# Tuning a nanobody against GlcG

The starting design is a 120-residue nanobody modelled against the bacterial Glc operon protein GlcG.

Starting design: QVQLVESGGGLVQAGGSLRLSCAASGSTSSIYFTGWYRQAPGKQRELVAAIFSDGSTYYGDFVKGRFTISRGNAKNTVYLQMNSLSVEDTAVYYCAALVNEGEFILRLYWGQGTQVTVSS

Target: MKNLLATLWLVSMTSIVFAQAPPNPQTPRPASIDLATARRLVAAAEQTAKAANAKVGIAVVDANGDLVLLERLDGSTGRGVISAEGKARAAILFGLPTKQVEDIVASGKPVTANVTLIAAGSHEITIHQGGFPIIKDGKVIGGIGVGGSASSEDERFAKAGLDALEAK

Structure prediction before any mutation:
């Protein structure tokens, strides 16, 4: 059942999550990105952005869409930070790179949102290019977003961060 | 911008019914979905029901046909009809809406919550 969530969200507005009873305390929690991993991804995105002289915000959220790490490079605006966070959350909500969500919406087609994975509190969510779901072992464990430069550059920086998931 | 106000909570005996209302104000024609969520003390928040702009609906598994989400005639009010209530339904119930604010910017809004207490 968990393995189908990432593949059914576009088809079913009715996905997904199951835990109506309190979690069994002896069962491991479902995988979600931890801070150490988030730091590695953000560092890779930052390095790529700095090499491009881009002034961006970089955000990682966990599998529930809750903030794990937010970094604003010197010279970036608060708008860049808000955008980065919004893209990371959009990637979780739709389970897709935000460019793909943006293209689907622009074509007038509906998108399926995972209504069971909504972070607490009011948040901006943006589907502009520059966000990716972080996937490990076929499961979405978080989202990464970059904002504050051209959307295609934001995406390149976010992708560099995402690719660090496999780093040694 | 959208503001959400819940009402209709209260104390009810087990087996009874309540109808929650979520009144949205502001740019309500751009709402992608409206959902009801609940949180009991010491538990994680969970989806109860959602209604999308196309009228399709989704329910959490624990609902088992007891609750019905619907949209009012004015389109800016969403109802949750709760029947056959049990003590396990005791929680704060929150309304949430995902709103398209233009240029592909969405915003998640939450109401302040309404308490539902089911007594045996």
């Amino acid at each position: 059942m968990k393995n189908l969530l990432a593949t059914l969200w576009l088809v079913s507005m009715t996905s997904i999550v199951f835990a109506q009873a309190p979690p069994n305390p002896q069962t491991p929690r479902p995988a979600s990105i931890d801070l150490a991993t988030a730091r590695r991804l953000v560092a890779a995105a930052e390095q790529t952005a700095k090499a491009a002289n881009a002034k961006v915000g970089i955000a990682v959220v966990d599998a529930n869409g809750d903030l794990v790490l937010l970094e604003r490079l010197d010279g970036s605006t608060g708008r860049g930070v808000i955008s980065a966070e919004g893209k990371a959350r959009a990637a979780i909500l739709f389970g897709l790179p935000t460019k793909q969500v943006e293209d689907i919406v622009a074509s007038g087609k509906p998108v399926t949102a995972n209504v069971t994975l909504i972070a607490a509190g009011s948040h901006e969510i943006t589907i502009h290019q520059g966000g990716f779901p972080i996937i490990k072992d076929g499961k979405v464990i978080g989202g990464i977003g970059v904002g504050g430069s051209a959307s295609s550059e934001d995406e390149r920086f976010a992708k560099a961060g995402l690719d660090a998931l496999e780093a040694k | 911008q959208v503001q959400l106000v819940e009402s209709g909570g209260g104390l009810v005996q087990a087996g009874g019914s309540l109808r929650l209302s979520c009144a949205a104000s502001g740019s309500t024609s751009s709402i992608y979905f409206t959902g009801w969520y609940r949180q009991a003390p010491g538990k994680q928040r969970e989806l109860v029901a959602a209604i999308f702009s196309d009228g399709s609906t989704y329910y959490g598994d624990f609902v088992k046909g007891r609750f019905t989400i619907s949209r009012g005639n004015a389109k800016n009010t969403v109802y949750l009809q709760m029947n056959s209530l049990s003590v396990e339904d005791t929680a704060v119930y929150y309304c949430a809406a995902l709103v398209n604010e233009g240029e592909f910017i969405l915003r998640l809004y939450w109401g302040q919550g309404t308490q539902v207490t089911v007594s045996s």

Numbering runs sequentially along each chain, not by an antibody scheme. The binder's CDR3 lies along target residues 122–128, held by backbone hydrogen bonds, with binder F104, L106 and L108 meeting largely hydrophobic surfaces. Binder F33, Y37, L47, A50, F52 and Y58 gather around a target loop bearing V115 and I118.

All structures and binding outcomes here are computed, not measured. Each trial mutates the baseline, the best design so far.

## 1. F104L+I105G

In what direction, if any, would F104L+I105G move binding?

Prediction: Downward. In the baseline, binder F104 touches target E102, V105, A106, I127 and H128, while binder I105 meets target E124. The variant cannot be placed reliably. A lost ring and a more flexible backbone could both loosen CDR3.

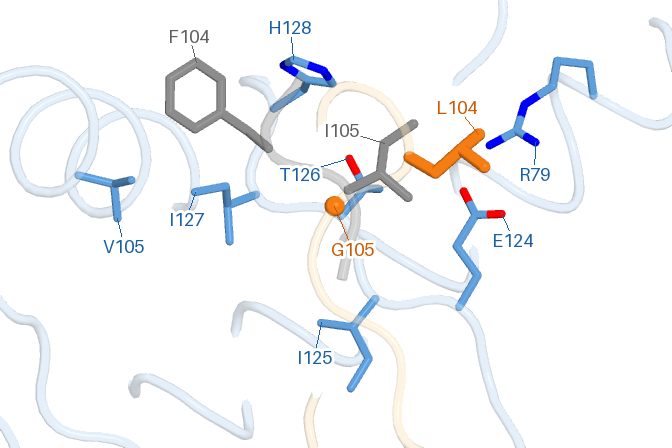
F104L+I105G overlaid on the baseline pose near target V105, E124 and I127, with old side chains gray, new ones orange and target residues blue. Dashes in these pictures mark polar contacts in a single prediction; a bond that most other predictions lack is treated as absent in the text.

## 2. R107S+L108E

Does R107S+L108E impair binding?

Prediction: Yes, binding is impaired. Binder R107 and L108 rest on target E124 and I118 respectively, but no dependable pose emerges after mutation. Removing a positive charge near an acid and putting a negative one on a hydrophobic surface may each contribute.

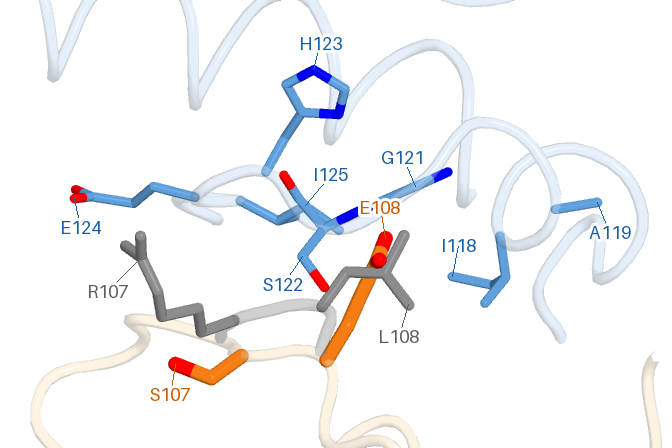
R107S+L108E with target I118, H123 and E124.

## 3. F52Y+I105N

Is F52Y+I105N a stronger binder than the baseline, or a weaker one?

Prediction: A weaker one. Binder F52 contacts target V115, and binder I105 contacts target E124. Both replacements add polarity, but the variant's placement is uncertain and neither can be blamed alone.

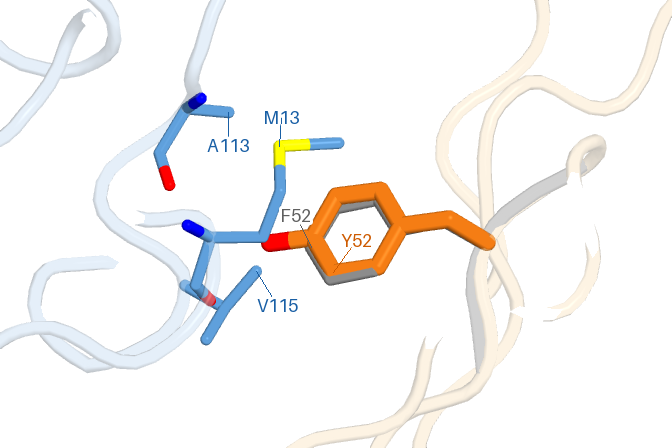
F52Y overlaid on the baseline pose near target M13, A113 and V115.

## 4. F33N+F104Y

Is F33N+F104Y deleterious to binding?

Prediction: Yes, deleterious. Binder F33 covers target V115 and I118, a job that small, polar asparagine probably does poorly. Tyrosine meanwhile adds a hydroxyl to the ring beside target V105 and I127. Either change could matter, and the model offers no trustworthy new contacts.

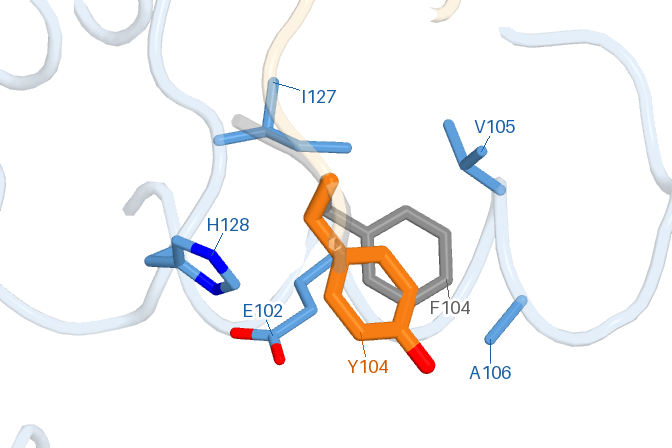
F104Y with target E102, V105 and I127.

## 5. A50Y

Is A50Y a good idea or a bad idea for binding?

Prediction: Neither, really. Binding holds about steady, and the baseline stays. Alanine touches target V115, whereas tyrosine hydrogen-bonds to the backbone of target A113. As the pose shifts, binder F52 moves from target V115 to V111, and binder Y37 loses its bond to target V115. Gains and losses may cancel.

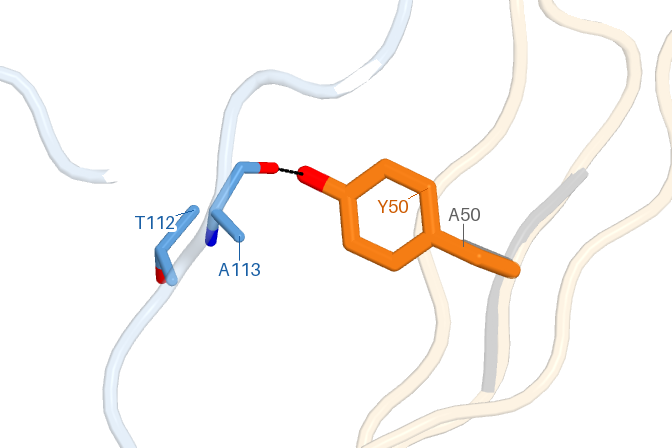
A50Y near target T112 and A113, with the old binder overlaid on the new pose.

## 6. A50F+F52M

Which way, if any, would A50F+F52M move binding?

Prediction: Downward. Both original residues lean on target V115, and the variant finds no convincing pose. The replacements remain hydrophobic, which suggests that shape matters here too.

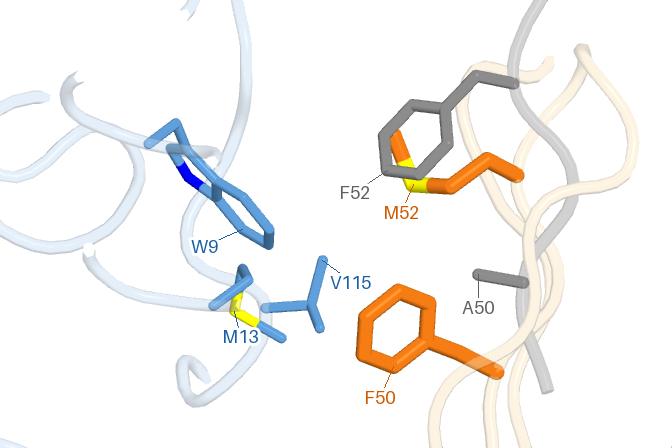
A50F+F52M with target W9, M13 and V115.

## 7. L106F

Does L106F impair binding?

Prediction: No, it improves binding greatly, and L106F joins the baseline. Leucine lies against target F94 and I125. Phenylalanine contacts target F94 and I127 while keeping the backbone bond to target I125. The larger aromatic side chain probably fills this hydrophobic patch better. In the adjusted pose, binder R45 bonds to the backbone of target I118 and binder I105 reaches target T126, although binder E103 loses its bond to target H128.

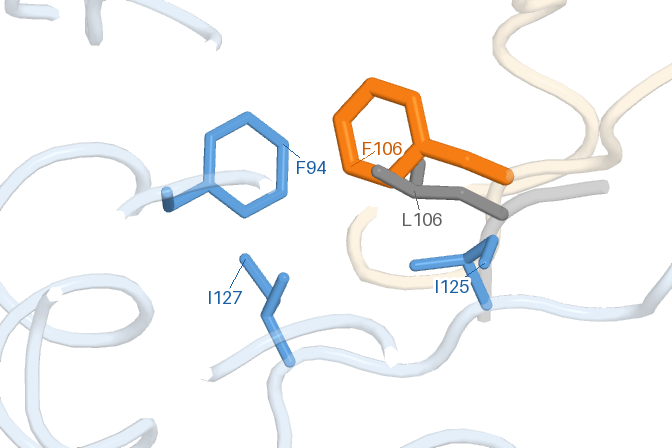
L106F with target F94, I125 and I127.

## 8. S30N

Does S30N make a stronger binder or a weaker one?

Prediction: A weaker one. Neither residue at this CDR1 position steadily touches the target. The pose moves, undoing the new contacts of binder R45 and I105, but nothing local explains why.

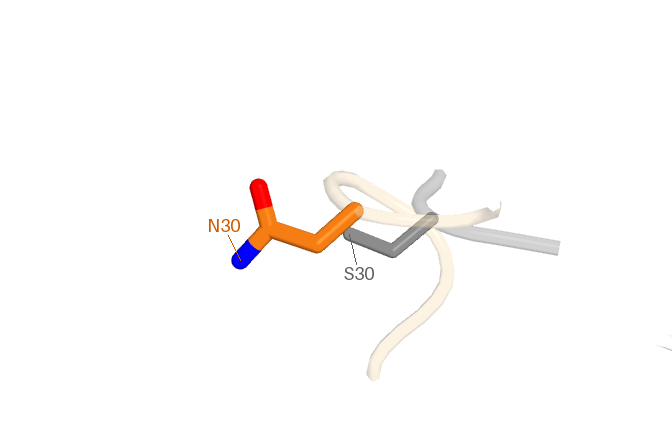
S30N, with no target residue close enough to draw.

## 9. F104K

Is F104K deleterious to binding?

Prediction: Yes, deleterious. Lysine keeps the backbone bond to target I127 and adds a salt bridge to target E102, but gives up the ring's contacts with target V105 and A106. Covering this helix seems worth more than pairing with its charge.

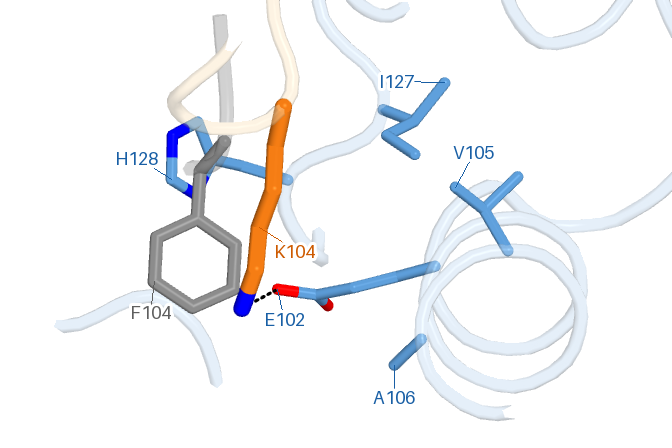
F104K with target E102, V105 and A106.

## 10. F106N

F106N: good idea or bad idea for binding?

Prediction: Bad idea; binding drops sharply. Asparagine adds a hydrogen bond to the backbone of target I125 but abandons target F94 and I127. The binder shifts, and its F33 and Y37 lose contacts with the target loop. An extra polar bond apparently cannot replace hydrophobic burial here.

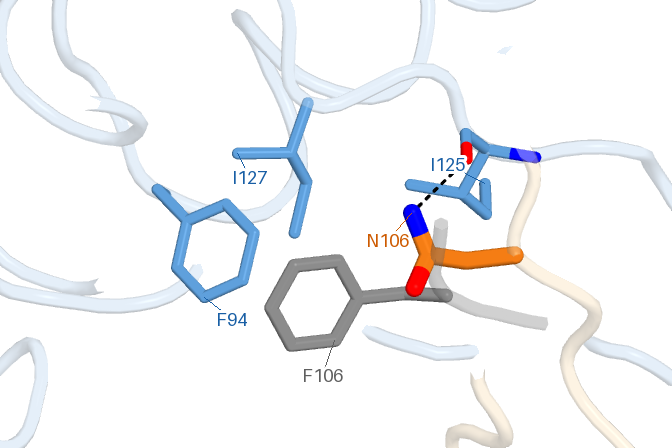
F106N with target F94, I125 and I127.

## 11. F33Y

In what direction, if any, would F33Y move binding?

Prediction: Downward. In CDR1, phenylalanine now touches target A113, V115 and I118, of which tyrosine keeps only V115. Binder Y37 and R45 also lose contacts. The added hydroxyl may be too bulky or too polar for this spot.

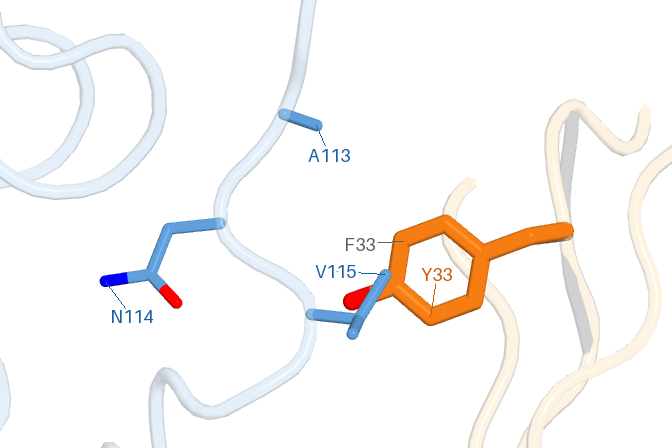
F33Y near target A113, N114 and V115, with the old binder overlaid on the new pose.

## 12. R107L

Does R107L impair binding?

Prediction: No; binding is left about intact, and the baseline keeps arginine. Leucine gives up a salt bridge with target E124 but still rests against that residue. The charge pair seems to add little, as is common when water competes for the charges.

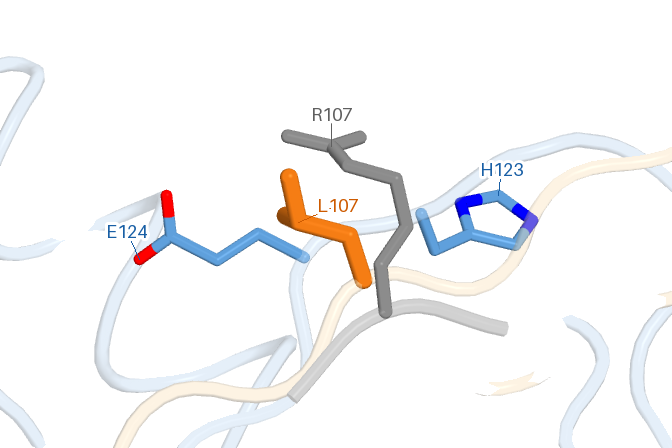
R107L with target H123 and E124.

## 13. L98P

Which better describes L98P: a stronger binder or a weaker one?

Prediction: A much weaker one. Leucine and proline both touch target L93, and the shifted pose even adds contacts, so these do not explain the fall. Proline lacks an amide hydrogen and restricts the backbone, which may distort the base of CDR3.

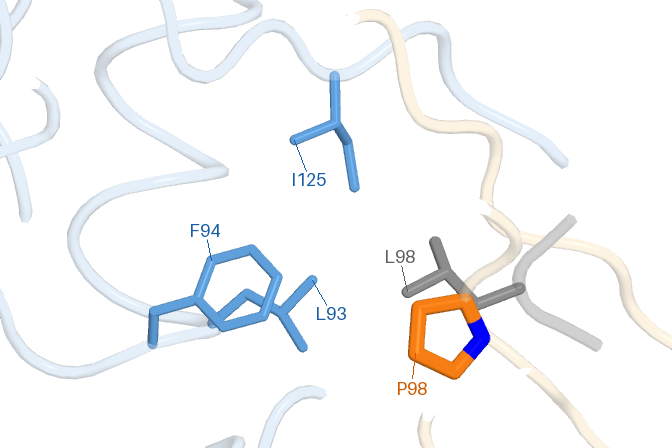
L98P with target L93, F94 and I125.

## 14. Y58K

Is Y58K deleterious to binding?

Prediction: No; it is advantageous, and Y58K is carried forward. This CDR2 position touches target V115 before and after, plausibly through lysine's hydrocarbon stem. The pose shifts and binder R45 loses its bond to target I118, so the contacts leave the gain unexplained.

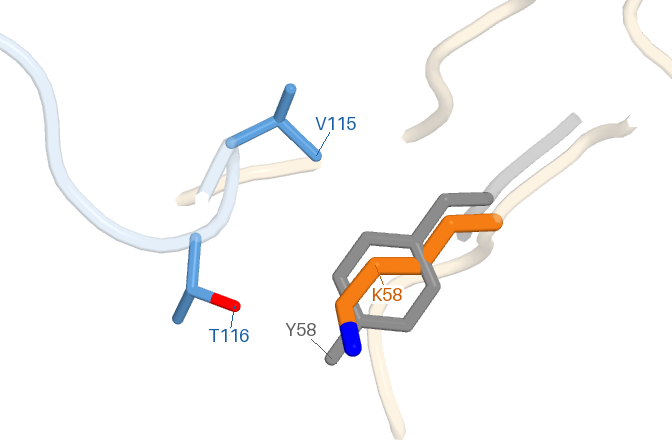
Y58K with target V115 and T116.

## 15. F104L+R107P

Is F104L+R107P a good idea or a bad one?

Prediction: Bad idea; binding falls steeply. The pair removes the binder's ring beside target V105 and I127 and its salt bridge to target E124, leaving no reliable pose. Since R107L tolerates losing that bridge, likelier causes are reduced packing at 104, proline disturbing the paired backbone, or both.

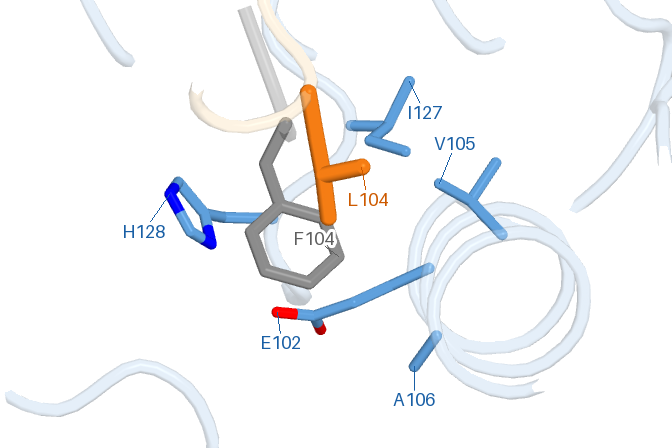
F104L overlaid on the baseline pose near target V105, A106 and I127.

## 16. S30N+N100Q

Which way, if any, would S30N+N100Q move binding?

Prediction: Upward, and both mutations enter the baseline. Neither original residue has a steady target contact. Afterwards binder N30 still has none, while the longer Q100 in CDR3 just grazes target V105, which explains little. S30N alone fares worse on an earlier baseline, but N100Q is never tried alone, so the gain belongs to the pair.

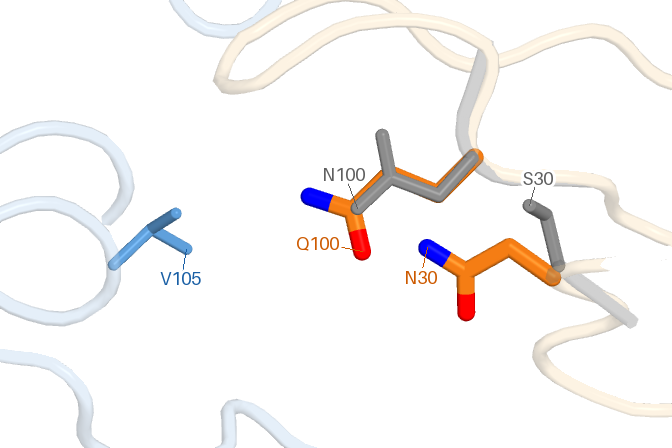
S30N+N100Q with target V105.

## 17. A50R

Does A50R impair binding?

Prediction: Yes, severely. Alanine sits against target V115, whereas arginine only brushes target L93, A113 and V115. Binder F33 and Y37 lose their hold on target V115 as the pose moves. Because tyrosine is tolerated here, charge in hydrophobic surroundings is a likelier cause than size alone.

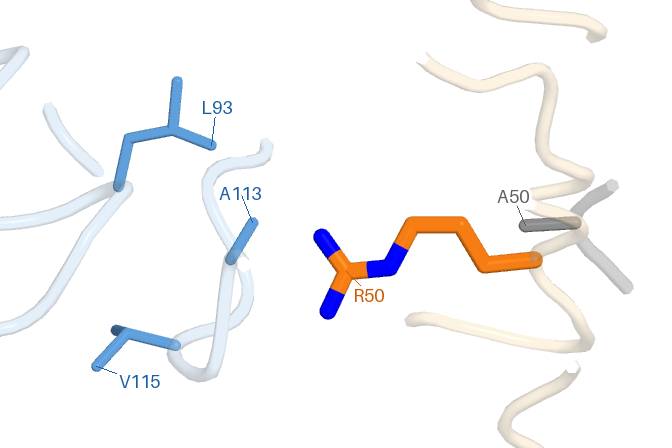
A50R with target L93, A113 and V115.

## What does this target want from a binder?

The best design carries S30N+Y58K+N100Q+L106F. It is predicted to bind far better than the start, through a confidently modelled interface.

Final design: QVQLVESGGGLVQAGGSLRLSCAASGSTSNIYFTGWYRQAPGKQRELVAAIFSDGSTKYGDFVKGRFTISRGNAKNTVYLQMNSLSVEDTAVYYCAALVQEGEFIFRLYWGQGTQVTVSS

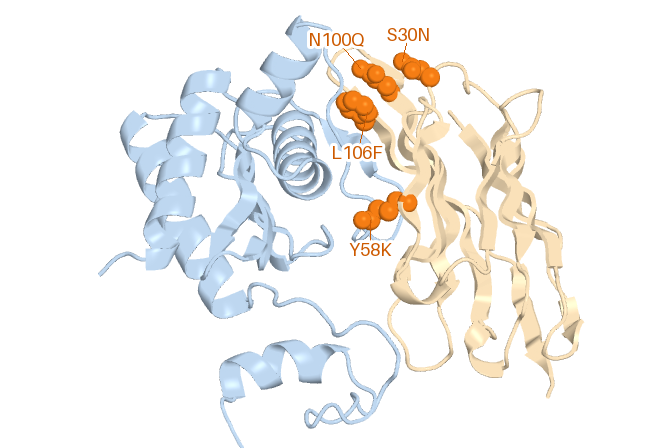
The final complex, with the target pale blue, the binder pale orange and side chains that differ from the start as orange spheres.

The predictions favor a CDR3 that pairs its backbone with target H123, I125 and I127 and presents two phenylalanines: binder F104 against target V105 and A106, and binder F106 against target F94 and I127. Binder L108 and W110 cover target I118, though neither is varied alone. Binder position 107 accepts arginine or leucine.

Around target V115, they favor binder F33, lysine over tyrosine at 58, and an uncharged residue at 50, with binder Y37 bonding to the loop's backbone. Binder N30 and Q100 are favored together.

They disfavor proline at binder position 98, arginine at 50, a hydroxyl on the ring at 33, and trading the rings at 104 or 106 for polar side chains, even when that adds a salt bridge or hydrogen bond.